The chemical problem at this site is how to cover small hydrophobic side chains while satisfying the polar groups scattered among them. The target, an SRCR domain-containing protein from Pseudomonadota, presents loops and strands where alanine, proline, valine and leucine lie beside histidine, asparagine and exposed backbone. The binder is a nanobody. All structures and binding effects described here are computed predictions, not measurements.

Target sequence: MPGALMHLGAAVTCAHGGPATPTSPYSRVTLSGRAVVTVAGSYTVAYCNLPSAAAALRCVAGQWLSGTTRVFAGGRALALDTSLSLCVPNGAPLVVLDCQTRVSAV

Starting nanobody, numbered sequentially along the chain: QLQLQESGPGLVKPSETLSLTCTVSGGSILNKGYLWSWIRQPPGKGLEWIGHILYNGRTDYNPSLKNRVTISVDTSKNQFSLKLSSVTAADTAVYYCAREPIRNPELDSRGQGTLVTVSS

Predicted complex (target, then binder):
């Protein structure tokens, strides 16, 4: 699936508006000085906005489940803005609100 | 300007299904940046979140209601709907549909609400 390469500094949230930040971006490969994110890398989600009635389901973490098929960093596929994703414990996807658009991959 | 309008029967018999539709104008329900929600307020009580639906059809429901609730979209009509099955008098409430921005939830928009009474 083609898409824009994900990177540190892209605006990413859980599906409920909780900001999501990569925990281990791959710094050996950068896009204009910003590290790329691989499929194996995880995100920490803060302040998931699920209502209090569903507080036990609030997202705390997320990760990309799919990525590039022809491009790798450190032996791992790179995450794309079109990648499948999953947050836990809720199961909702990550949402990309803003991302660089100059570099895409397959 | 975004407007949300609830519609549906105001009276539902016990054990039947409550069905409401929210018609959205001035914005698209397919916009990735928003959640589309149902909330209700029983007489003399606070607001209760029922659930919401994302642009891609994924839903989250209040765990206390999840066995009885379905939220769905009709993209051709720019509408989303609520079905609540097996209703009792406890489901009598004013029902509201709402839009919630993922980036900034404080800019929420809400319909005027519609009273649904569960009665024989």
């Amino acid at each position: 699936m083609p898409g824009a390469l994900m990177h540190l500094g892209a605006a990413v949230t859980c599906a409920h508006g909780g900001p999501a930040t990569p925990t281990s971006p791959y710094s050996r490969v950068t896009l204009s000085g910003r590290a790329v994110v691989t499929v194996a890398g995880s995100y920490t989600v803060a302040y998931c906005n699920l209502p209090s009635a569903a507080a036990a389901l609030r997202c705390v973490a997320g990760q990309w489940l799919s990525g590039t098929t022809r491009v790798f960093a450190g032996g791992r596929a790179l995450a794309l803005d079109t990648s499948l994703s999953l947050c836990v414990p809720n199961g909702a996807p990550l949402v990309v609100l803003d991302c660089q658009t100059r570099v895409s991959a397959v | 300007q975004l407007q949300l309008q609830e519609s549906g029967p105001g009276l539902v018999k016990p054990s039947e299904t409550l069905s409401l539709t929210c018609t959205v104008s001035g914005g698209s329900i397919l916009n990735k940046g928003y959640l589309w929600s149902w909330i209700r307020q029983p007489p003399g009580k606070g607001l209760e979140w029922i659930g919401h639906i994302l642009y891609n059809g994924r839903t989250d429901y209040n765990p206390s209601l999840k066995n009885r609730v379905t939220i769905s979209v009709d993209t051709s009509k720019n509408q989303f709907s609520l079905k609540l099955s097996s209703v009792t008098a406890a489901d009598t409430a004013v029902y509201y549909c709402a839009r919630e921005p993922i980036r900034n939830p404080e800019l929420d928009s809400r319909g005027q609400g519609t009273l649904v009474t569960v009665s024989s």

Step 1 introduces I102T into CDR3 of the starting design, and predicted binding weakens. The binder's I102 lightly brushes target T13, C14, A15 and G17, whereas the threonine variant cannot be placed reliably. A smaller, more polar side chain probably covers this patch less well. I102 stays.

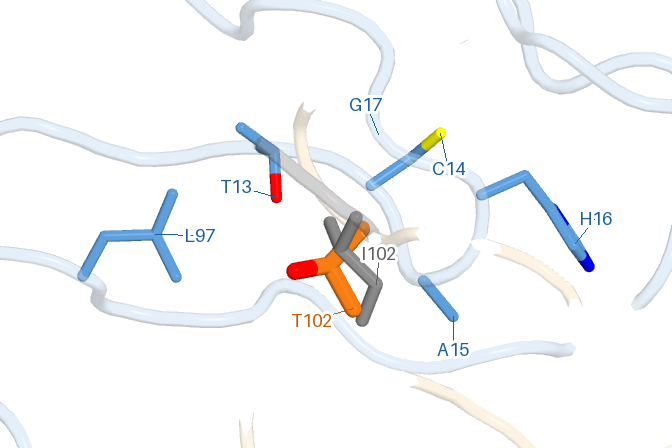
I102T near target T13, C14, A15 and G17, with the old side chain in gray, the new one in orange and target residues in blue. Here and below, any dashes link polar atoms that lie close in one sampled model; the text follows the consensus of the predictions, so the two can differ.

In step 2, the computed affinity of the CDR1 variant L35Q declines relative to the start. The leucine grazes target A15 and H16, and with glutamine the binding geometry becomes uncertain. One possible cost is stripping water from an amide that finds no partner. L35 is retained.

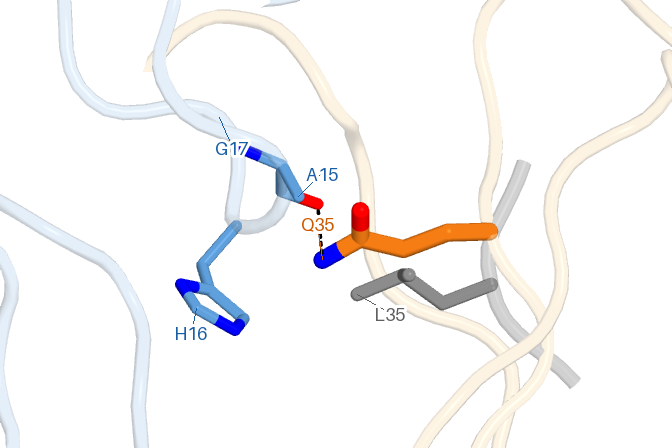
L35Q beside target A15, H16 and G17.

Step 3 combines L54I, D60E, I102L and R103K, and this form is predicted to grip less tightly. In the starting binder, CDR2 residue L54 rests against target A15, D60 hydrogen-bonds to target H16 and N90, and CDR3 residue R103 leans on target L97. Each mutation preserves chemical class but alters shape or reach. With no dependable model of the complex, none can be singled out, and all are dropped.

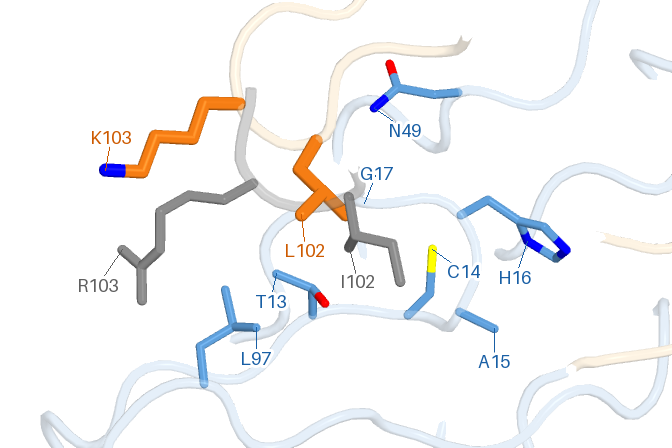
I102L and R103K with target T13 through G17, N49 and L97.

For step 4, our model suggests that R58Y with P105Q greatly enhances recognition of the target. In CDR2, R58 hydrogen-bonds to target N90 and lies against G91 and A92. Tyrosine instead spreads over target A15, H16, A92 and P93 and hydrogen-bonds to H16. In CDR3, position 105 trades target N49 for H16. Binder W49, L54 and D60 lose their respective packing with target A54, A15 and L50. An aromatic ring bridging two target loops could outweigh those losses, although the mutations are not tested separately. Both carry forward.

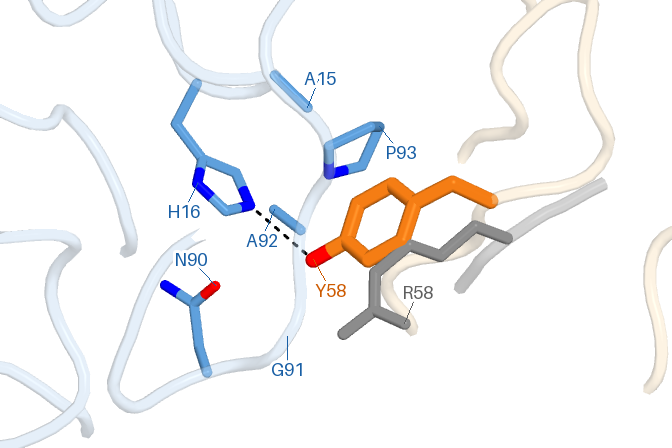
R58Y among target A15, H16 and N90 through P93.

When step 5 introduces D60L and I102V into the best design so far, predicted binding weakens sharply. Leucine cannot reproduce the hydrogen bond from D60 to target H16, and valine shortens a side chain that now reaches target V95. Either loss may matter, but the variant's placement is unresolved. Neither mutation is kept.

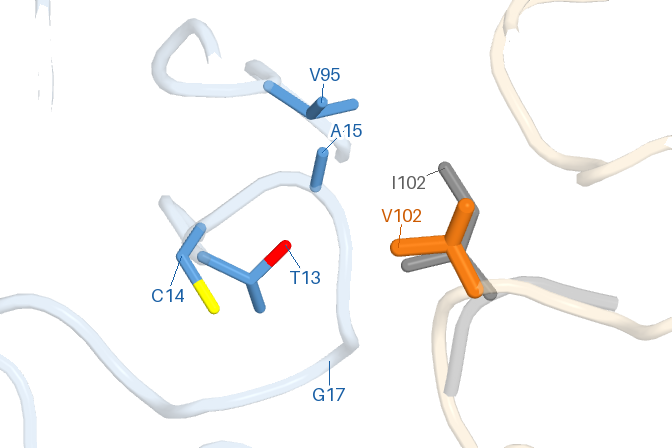
I102V near target T13, A15 and V95.

In step 6, the modelled affinity of N56H falls below that of the best design so far. This CDR2 asparagine only skims target P93, while histidine makes fuller contact with it. The contacts therefore do not explain the decline, and N56 stays.

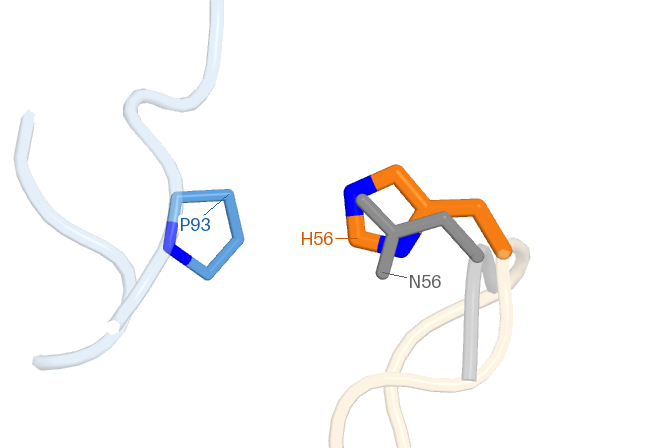
N56H beside target P93.

Step 7 makes L35V, Y58W, R103I and Q105L, a form expected to grip far less tightly. Tryptophan lacks the hydroxyl that Y58 offers near target H16, and the binder's side chains facing target A15, L97 and H16 change at the same time. No trustworthy bound arrangement emerges to separate these effects, so the cause stays open. The set is discarded.

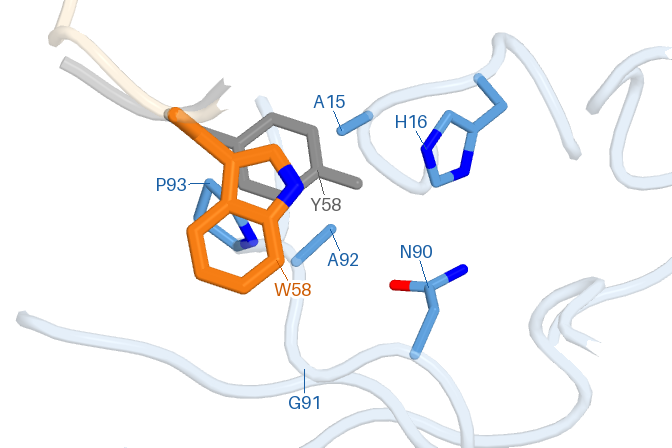
Y58W with target A15, H16 and N90 through P93.

For step 8, the model suggests that K32R, G33Y, N56R and Q105P together enhance recognition. In CDR1, position 32 gives up a hydrogen bond to the backbone of target D81. Beside it, Y33 covers target V95 and L97 and hydrogen-bonds to the V96 backbone, where glycine hardly reaches L97. Binder R56 grazes target L84, and P105 returns from target H16 to N49. Binder Y58 gains target G91 but loses A15 and its hydrogen bond to H16, while binder W49 and D60 regain target A54 and L50. Covering the hydrophobic strand with a ring plausibly helps, but credit belongs to the group. All four carry forward.

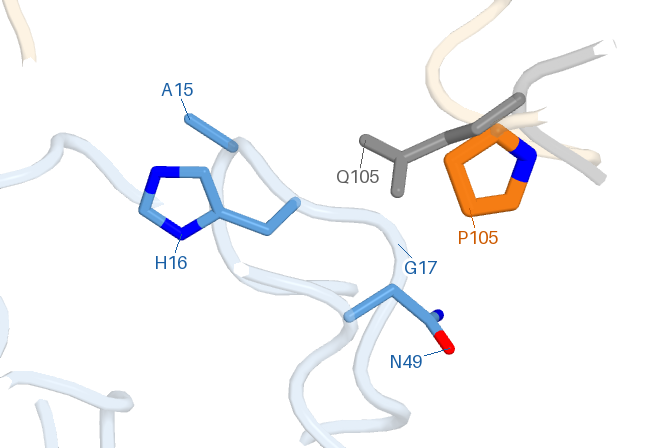
Q105P with target A15, H16, G17 and N49.

When step 9 introduces the reversion R56N, predicted binding improves. A glancing contact with target L84 becomes an equally faint one with P93, which explains little. Since asparagine outperforms both histidine and arginine, a compact, neutral side chain may suit this edge of the interface. Notice that a favorable group of mutations can hide an unfavorable member. N56 is kept.

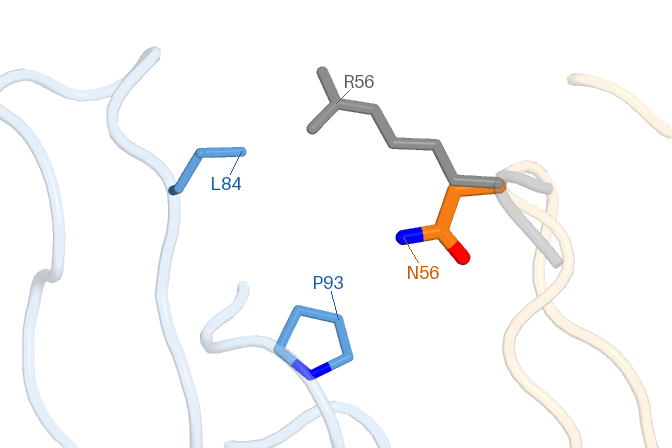
R56N with target L84 and P93.

In step 10, the computed affinity of the variant with H52I, D60L, I102N and R103L drops steeply. In the best design so far, H52 sits at the fringe of target H16, L50 and P51, D60 hydrogen-bonds to that histidine, and I102 and R103 cover target A15, V95 and L97. The variant has no reliable placement. Removing polar groups near the histidine while adding one to a nonpolar patch may mismatch both regions. Nothing is carried forward.

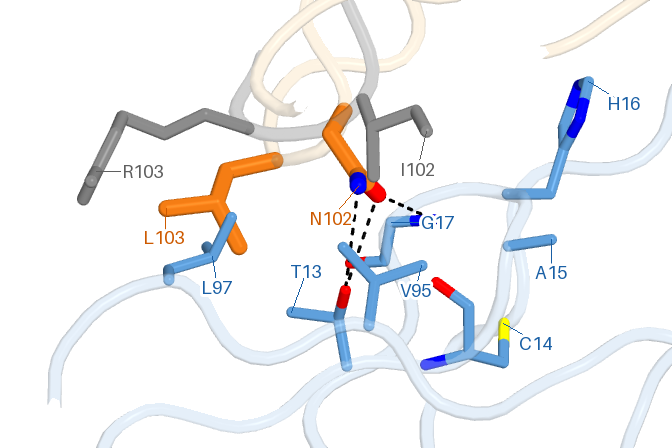
I102N and R103L near target A15, H16, V95 and L97.

Step 11 pairs L35Y with I102A, and the predicted grip is much looser. Alanine is probably too short to span target A15 and V95 as isoleucine does, and tyrosine may crowd target A15 and H16. The complex is too uncertain to distinguish these explanations, and the pair is dropped.

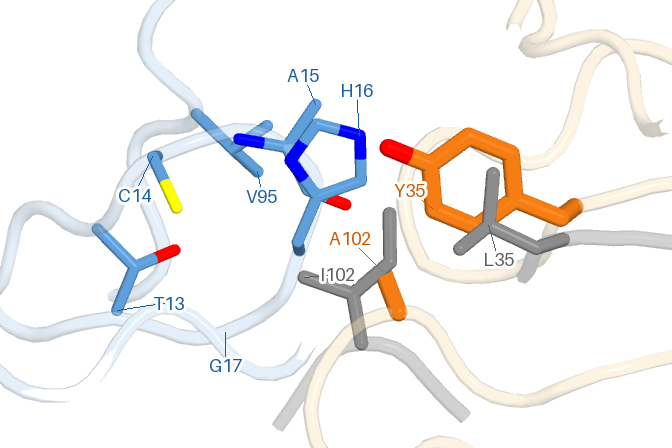
I102A and L35Y with target T13 through G17 and V95.

For step 12, our model suggests that Y58I, D60Q, I102M and R103W strongly hinder recognition. Binder Y58 now lies across target H16, G91, A92 and P93 and hydrogen-bonds to N90, including its backbone. Isoleucine supplies neither ring nor hydroxyl, and the other mutations enlarge side chains already touching the target. These are plausible costs only, since the variant's orientation is unsettled. The best design so far stands.

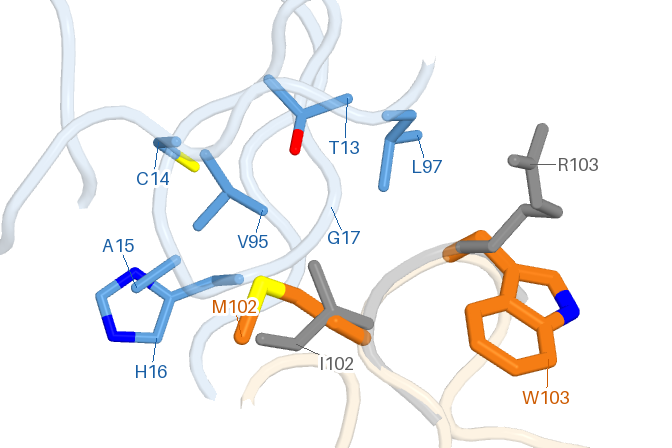
I102M and R103W, laid onto the earlier design's pose, near target A15, V95 and L97.

When step 13 introduces Y58N and P105L, predicted binding is greatly weakened. Asparagine can form hydrogen bonds but probably cannot span target H16 and the N90 loop as tyrosine does. Leucine removes proline's backbone constraint beside target N49. No credible docking arrangement shows which matters more, and neither is kept.

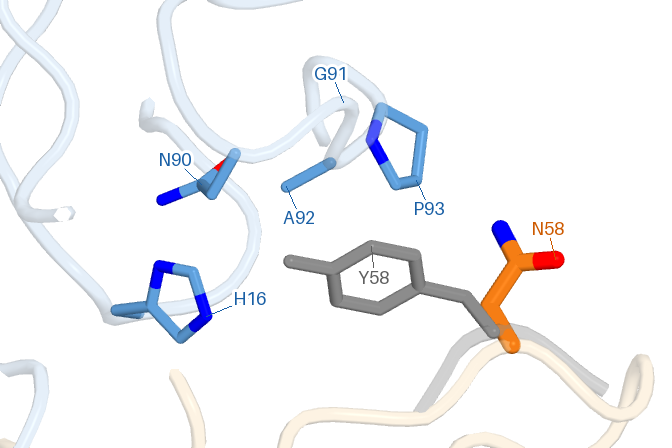
Y58N, laid onto the earlier design's pose, with target H16 and N90 through P93.

In step 14, modelled affinity declines sharply with N56K, D60V, I102Y and P105K. Valine forfeits the hydrogen bond to target H16, tyrosine adds bulk at target A15 and V95, and the lysines bring charge to positions near neutral target P93 and N49. The bound geometry is indeterminate, so any could contribute. All are discarded.

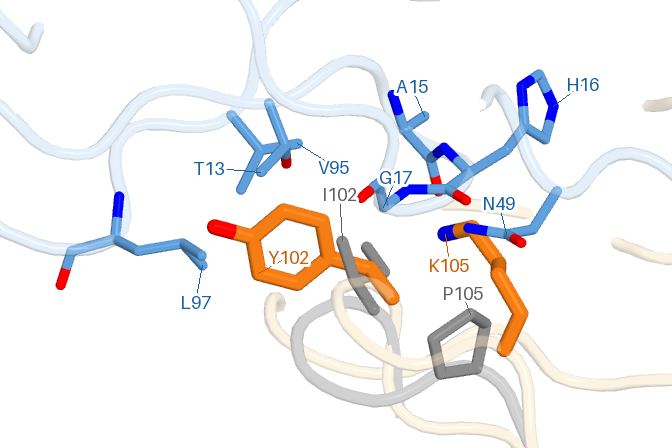
I102Y and P105K, laid onto the earlier design's pose, near target A15, N49 and V95.

Step 15 makes I102N alone, and this form is expected to grip less tightly. Packing against target A15 and V95 gives way to a backbone-to-backbone hydrogen bond with target G17. That bond apparently does not repay the lost hydrophobic contact, a reading consistent with threonine in step 1. I102 stays.

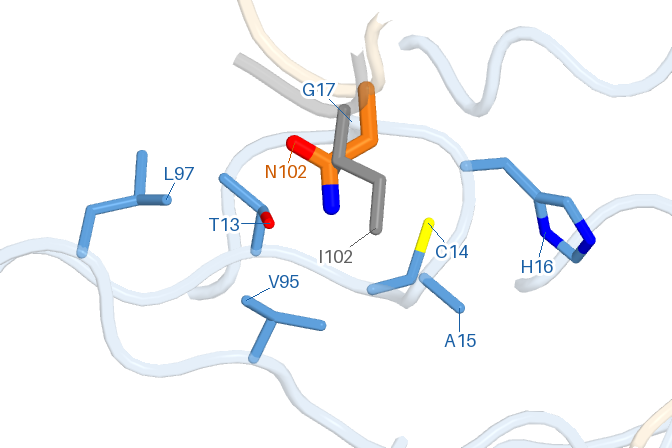
I102N with target A15, G17 and V95.

For step 16, the model suggests that Y33F with D60N strongly hinders recognition. F33 retains target L97 but loses V95. N60 keeps both the hydrogen bond to target H16 and the contact with L50. Elsewhere, binder H52 gains a hydrogen bond to target H16, while binder Y58 and I102 lose their packing against target H16 and V95. Removing a hydroxyl and a negative charge seems to shift the wider interface, though their separate roles are unknown. Both mutations are dropped.

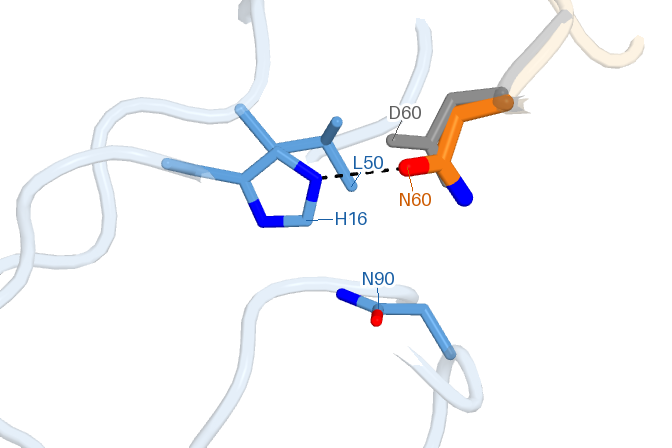
D60N with target H16, L50 and N90.

The best design overall comes from step 9. It differs from the start by K32R, G33Y and R58Y, and its predicted binding is far better.

Final sequence: QLQLQESGPGLVKPSETLSLTCTVSGGSILNRYYLWSWIRQPPGKGLEWIGHILYNGYTDYNPSLKNRVTISVDTSKNQFSLKLSSVTAADTAVYYCAREPIRNPELDSRGQGTLVTVSS

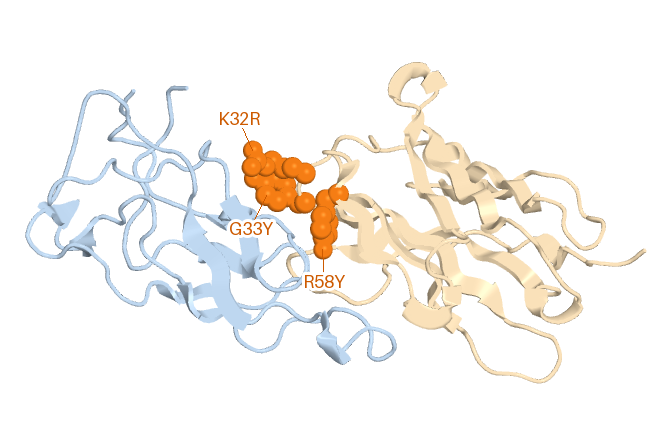
The whole final complex, with the target in pale blue, the binder in pale orange and side chains that differ from the start as orange spheres.

Against this target, the predictions favor a binder with two tyrosines: Y33 over the target's V95 and L97 strand, and Y58 bridging target H16 and the loop from N90 to P93. They also favor aspartate at binder position 60, hydrogen-bonded to target H16. These three preferences rest on grouped mutations. Single mutations support hydrophobic I102 against target A15 and V95, leucine over glutamine at 35, and compact N56 at the rim. Binder R103 and P105 meet target L97 and N49, binder L54 meets target P93, and framework W49 and P63 cover target P51, A53 and A54. The predictions argue against small polar side chains at 102, larger basic ones at 56, and combinations that replace either tyrosine or D60, even with close chemical relatives.